Mutations in an antibody Fv directed at chorismate mutase

The target is chorismate mutase from Actinomycetota: MPLVVRALRGATTIEEDVPEHIGERVAALVEAMFERNGLGPDDVVSMLFSATPDIHSTFPATVARLALGLEDVPLMNCQELDIAGALPRCIRVMAHVHTERARRDLRHVFLEGASVLRPDLAQR

The starting Fv, with VH and VL each numbered sequentially, is: VH: QVQLVQSGAEVKKPGSSVKVSCKASGYTFADDVISWVRQAPGQGLEYLGYILPSTDFINYNEKFKGRVTITADKSTSTAYMELSSLRSEDTAVYYCARYPLYDPNSPPMDVWGQGTMVTVSS VL: DVVMTQSPLSLPVTLGQPASISCRSSQSVSLSSLYSTLNWFQQRPGQSPRRLIYKASNRASGVPDRFSGSGSGTDFTLKISRVEAEDVGVYYCMQRKGFSYTFGQGTKLEIK

All structures and binding outcomes here are computational estimates, and none has been measured.

The first step puts serine in place of VL Leu34, which rests against target Pro41. Computed binding goes up, and the variant becomes the current lead. The serine only grazes target Asp42, but VL Leu31 now meets target Pro41, and VL Tyr35 hydrogen-bonds to the target backbone at Gly69 and Glu71. Although VH Tyr99 loses its bond to target Glu71, the smaller residue may let the VL loop settle more favorably.

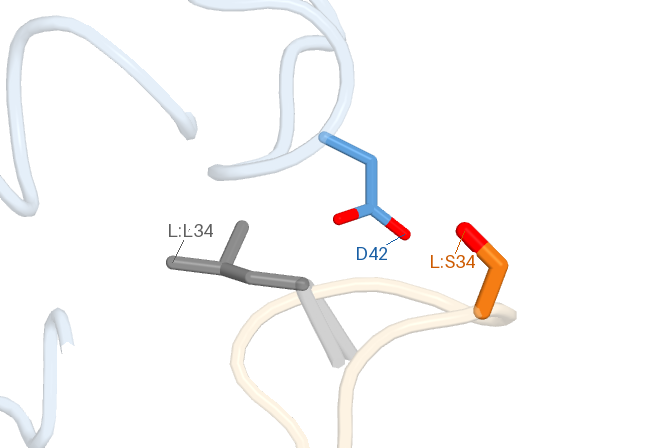
Serine (orange) in place of VL Leu34 (gray, overlaid on the new pose), with target Asp42 (blue). Here and below, any dashes link polar atoms that lie close in one sampled model; the text follows the consensus of the predictions, so the two can differ.

Next comes isoleucine in place of VH Thr55, which contacts target Phe59. This variant outperforms the lead in silico and replaces it. Isoleucine reaches both Phe59 and Thr62 of the target, suggesting that this patch suits a larger nonpolar group. Target Glu71 also regains its bond with VH Tyr99 and forms a salt bridge with VL Lys55, while losing its bond with VL Tyr35.

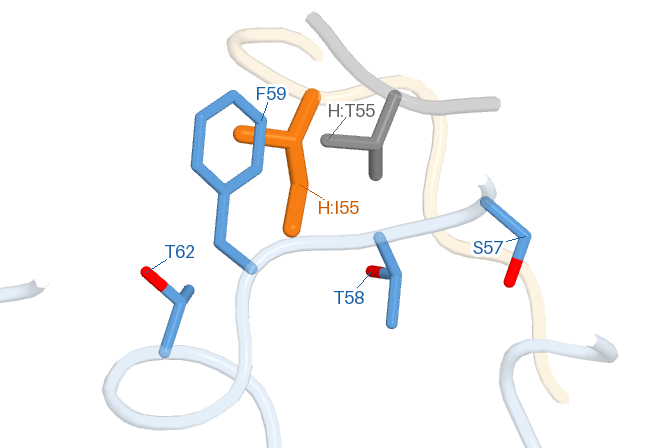
Isoleucine in place of VH Thr55, with target Phe59 and Thr62.

Serine is then tried in place of VL Tyr35, which lies against target Pro41 and bonds to the Gly69 backbone. The result is a poorer predicted binder, so tyrosine stays. Serine loses the bond and scarcely reaches the proline, probably because it is too short.

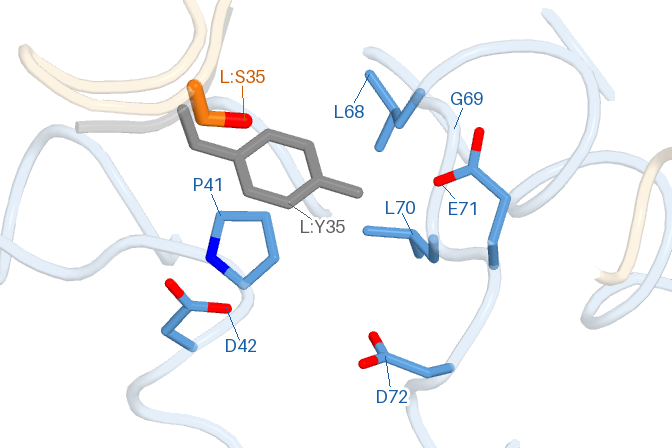
Serine in place of VL Tyr35, with target Pro41 and Gly69.

The fourth step puts serine in place of VH Ile55, which covers target Phe59 and Thr62. Computed binding goes down, and isoleucine is retained. Serine makes no lasting target contact, and the salt bridge from VL Lys55 to target Glu71 disappears. Nonpolar bulk again appears useful here.

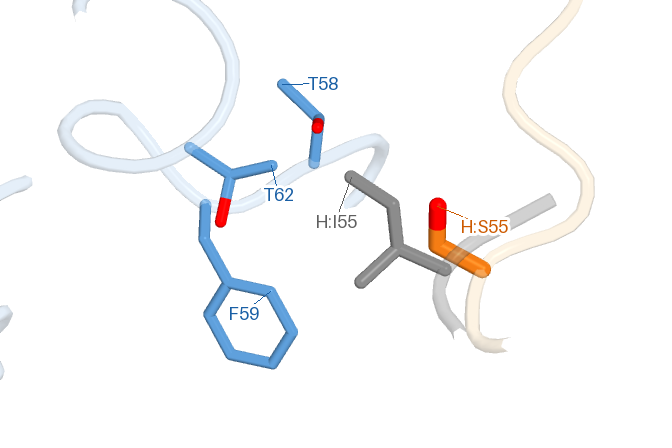
Serine in place of VH Ile55, with target Phe59 and Thr62.

The fifth step combines valine in place of VH Ile55, leucine in place of VH Phe57 and asparagine in place of VL Tyr35. On the target, the isoleucine touches Phe59 and Thr62, the phenylalanine Pro19, Val63 and Leu66, and the tyrosine Pro41 and Gly69. The variant underperforms by a wide margin in silico and is dropped. Valine loses target Thr62, leucine trades target Val63 for Glu20, and asparagine keeps the tyrosine's partners. VL Lys97 also loses its salt bridge to target Glu31. Smaller side chains may fit less snugly, but no single mutation can be blamed.

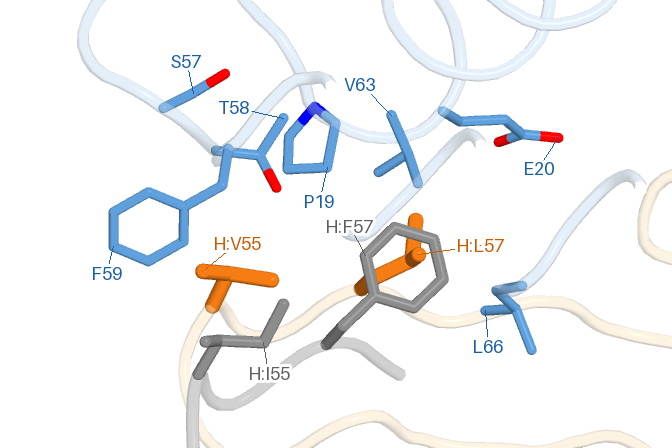
Leucine in place of VH Phe57 and valine in place of VH Ile55, with target Pro19, Phe59, Val63 and Leu66.

Asparagine in place of VH Ile58 alters a residue with no stable target contact. Computed binding is essentially unchanged, and the lead stands. Asparagine also stays clear of the target, which probably explains the tolerance.

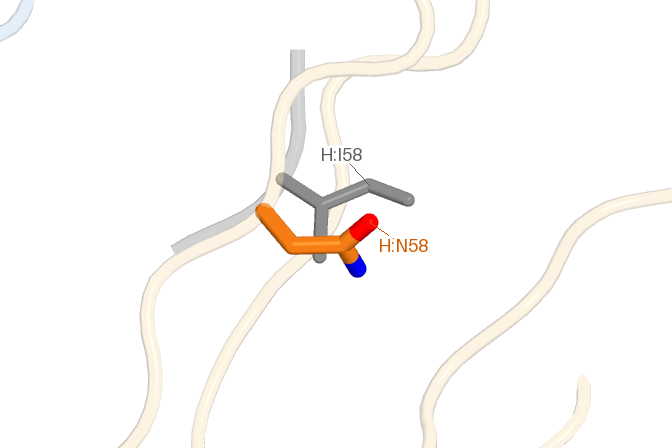
Asparagine in place of VH Ile58, with no target residue near enough to draw.

The seventh step places leucine at VL Thr37, which only brushes target Leu68. Computed binding goes up sharply, giving a new lead. The leucine sits firmly against target Leu68, and VL Tyr35 adds contact with target Asp42. Burial of nonpolar surface between the leucines is the likely benefit.

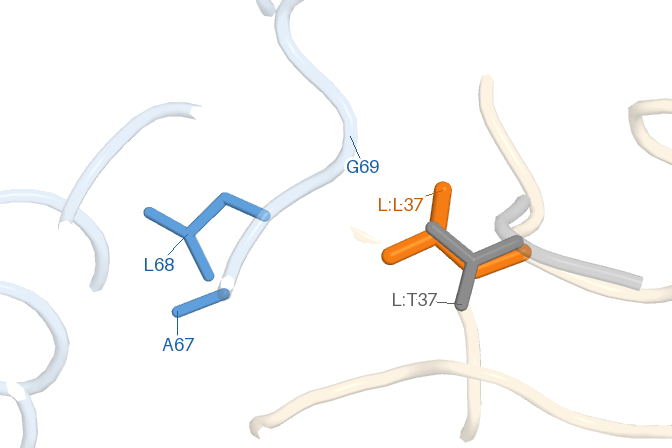
Leucine in place of VL Thr37, with target Ala67, Leu68 and Gly69.

Asparagine follows in place of VH Asp103, which lightly touches target Glu71. The variant performs on a par with the lead in silico and is not kept. The contact remains marginal, perhaps too slight for removing a like charge to matter.

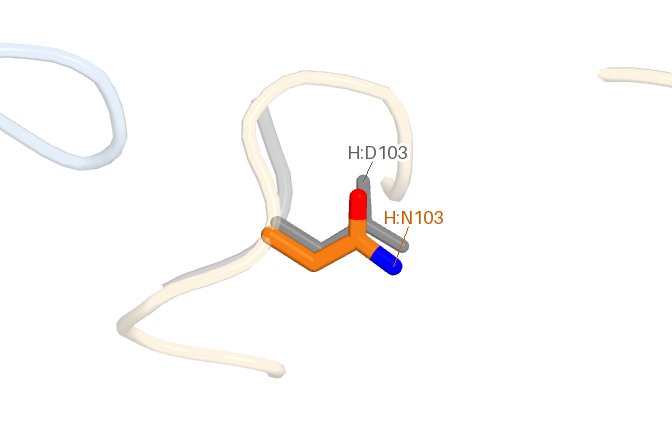
Asparagine in place of VH Asp103, with no target residue within drawing range.

The ninth step puts isoleucine in place of VH Leu101, which lies against target Arg65 and Leu66. Predicted binding holds level, and leucine stays. Isoleucine meets the same residues, so either branching pattern seems to fit.

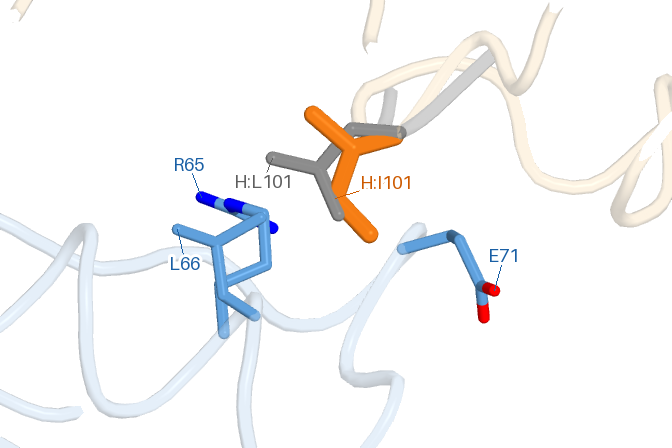
Isoleucine in place of VH Leu101, with target Arg65, Leu66 and Glu71.

The tenth step introduces asparagine in place of VH Pro100, serine in place of VH Pro107 and tyrosine in place of VL Leu37. Pro100 grazes target Glu71, Pro107 has no persistent contact, and Leu37 presses against target Leu68. This is a better predicted binder, and all three mutations enter the current lead. Tyrosine keeps the Leu68 contact and hydrogen-bonds to its backbone, while the new VH residues add no contacts. VL Leu31 shifts from target Pro41 and Leu68 to Phe34 and Glu35, and the VL Ser32 backbone bonds to that glutamate. A better-seated VL loop may be responsible, although the individual contributions are not separated.

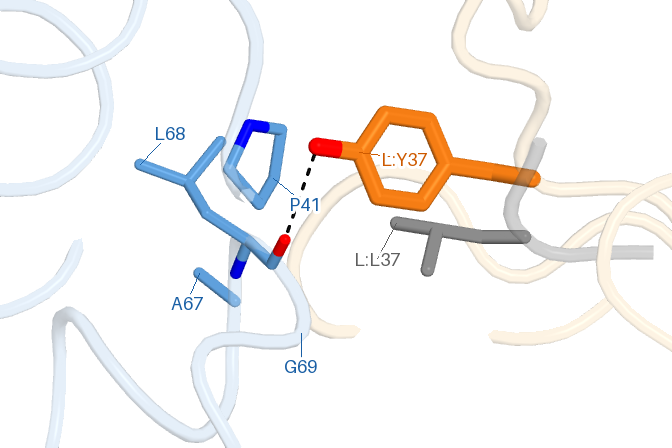
Tyrosine in place of VL Leu37, with target Pro41, Ala67, Leu68 and Gly69.

The next variant has leucine in place of VH Phe57, glycine in place of VH Tyr102 and asparagine in place of VL Tyr35. The old rings meet, respectively, the target's Pro19, Val63 and Leu66 patch, its Arg65, and its Pro41 and Gly69. Computed binding goes down steeply, and the lead is unchanged. Leucine again exchanges target Val63 for Glu20, glycine loses contact, and asparagine keeps target Pro41 without the Gly69 bond. Hydrogen bonds to target Glu35 and Glu71 vanish elsewhere. Lost aromatic surface is a plausible cause, with each mutation's share unknown.

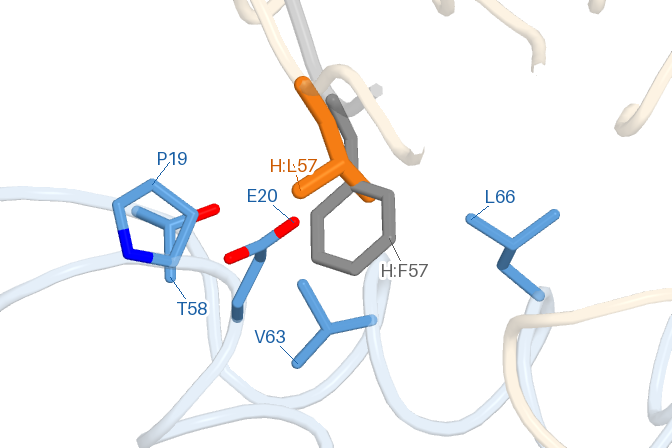
Leucine in place of VH Phe57, with target Pro19, Glu20, Val63 and Leu66.

Lysine is then tested in place of VL Tyr37, which contacts target Leu68 and bonds to its backbone. It underperforms in silico and is set aside. Lysine forms a salt bridge with target Glu31 but leaves Leu68, while VL Ser32 and Ser33 lose their bonds to target Glu35 and Leu39. The charge pair apparently cannot repay these losses.

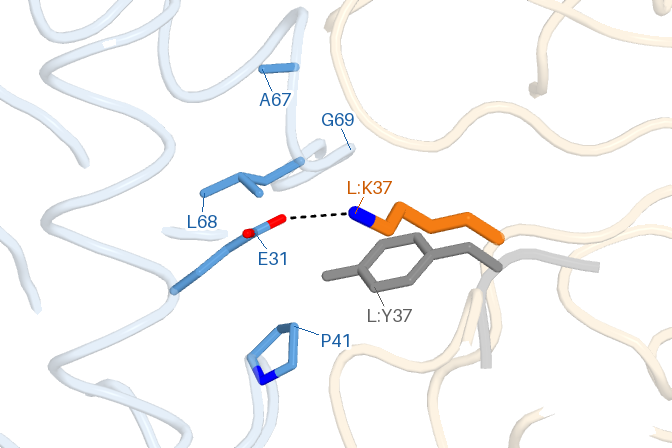
Lysine in place of VL Tyr37, with target Glu31 and Leu68.

The thirteenth step puts aspartate in place of VH Tyr99, isoleucine in place of VH Asp103 and threonine in place of VH Pro104. The tyrosine touches and bonds to target Glu71, Asp103 skims that residue, and the proline meets target Asp72. The combination is a poorer predicted binder and is not carried forward. VH Asp99 loses contact and Ile103 remains peripheral, although Thr104 bonds to target Asp72 and the VH Asn105 backbone to target Glu71. Swapping a ring for a negative charge near this acidic patch may be costly, but that mutation is not tested alone.

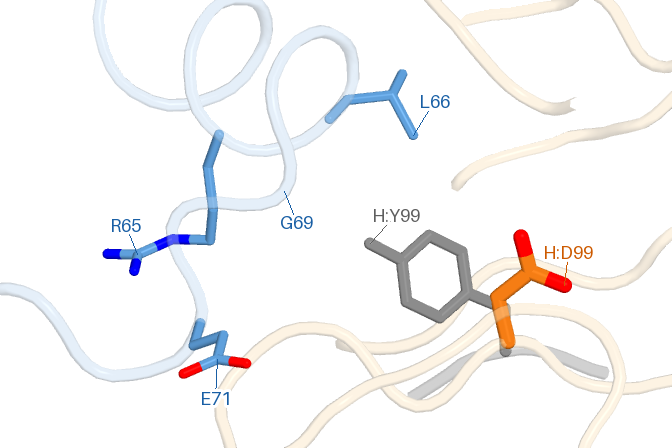
Aspartate in place of VH Tyr99, with target Arg65, Leu66 and Glu71.

Phenylalanine in place of VL Tyr37 removes the hydroxyl from a residue that touches and bonds to target Leu68. Computed binding stays about the same, and the lead keeps tyrosine. The ring still lies against Leu68 without the bond, suggesting that nonpolar contact matters more.

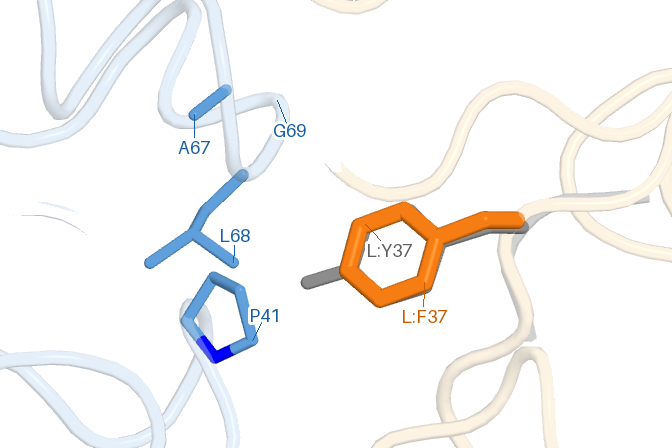
Phenylalanine in place of VL Tyr37, with target Pro41 and Leu68.

Tryptophan in place of VL Tyr37 enlarges the ring beside target Leu68. It is neither a better nor a poorer predicted binder, so tyrosine remains. Tryptophan preserves the contact and backbone bond and reaches target Glu31, but VL Ser32 and Ser33 lose their bonds to target Glu35 and Leu39. Gains and losses may cancel.

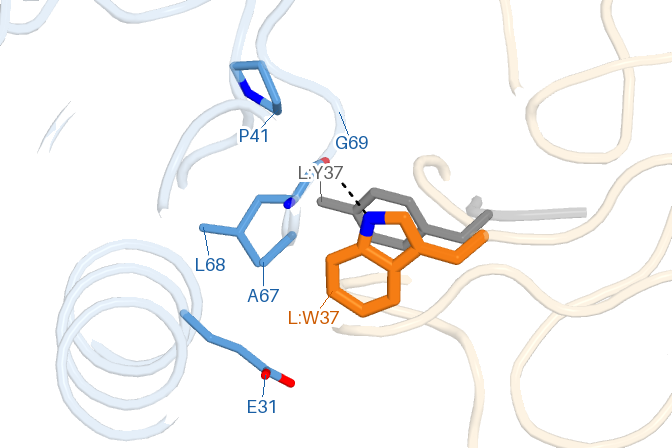
Tryptophan in place of VL Tyr37, with target Glu31 and Leu68.

The best design is the lead from the tenth step, a far better predicted binder than the start, with a confidently modelled interface. It carries VH Ile55, Asn100 and Ser107 and VL Ser34 and Tyr37: VH: QVQLVQSGAEVKKPGSSVKVSCKASGYTFADDVISWVRQAPGQGLEYLGYILPSIDFINYNEKFKGRVTITADKSTSTAYMELSSLRSEDTAVYYCARYNLYDPNSSPMDVWGQGTMVTVSS VL: DVVMTQSPLSLPVTLGQPASISCRSSQSVSLSSSYSYLNWFQQRPGQSPRRLIYKASNRASGVPDRFSGSGSGTDFTLKISRVEAEDVGVYYCMQRKGFSYTFGQGTKLEIK

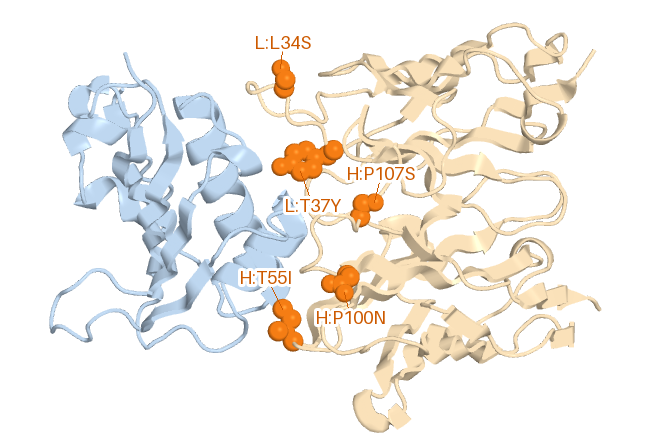
The final complex, with the target pale blue, the binder pale orange and side chains that differ from the start as orange spheres.

Against this target, the predictions favor nonpolar coverage of the helix from Thr62 to Leu68 and its surroundings. VL position 37 does best with a large hydrophobic residue on target Leu68, with tyrosine, phenylalanine and tryptophan about equal. VH position 55 favors isoleucine over threonine or serine at target Phe59 and Thr62. VH Tyr50, Phe57 and Tyr102, leucine or isoleucine at VH 101, and VL Phe99 complete the modelled cover. Around it, the favored design has VL Tyr35 spanning target Pro41 and Gly69, a small serine at VL 34, VH Tyr99 and VL Arg96 engaging target Glu71, and VL Lys97 paired with target Glu31.

The predictions disfavor serine at VH 55 or VL 35, lysine at VL 37, and combinations that strip aromatic rings from the interface, even when a new salt bridge or hydrogen bond appears in exchange.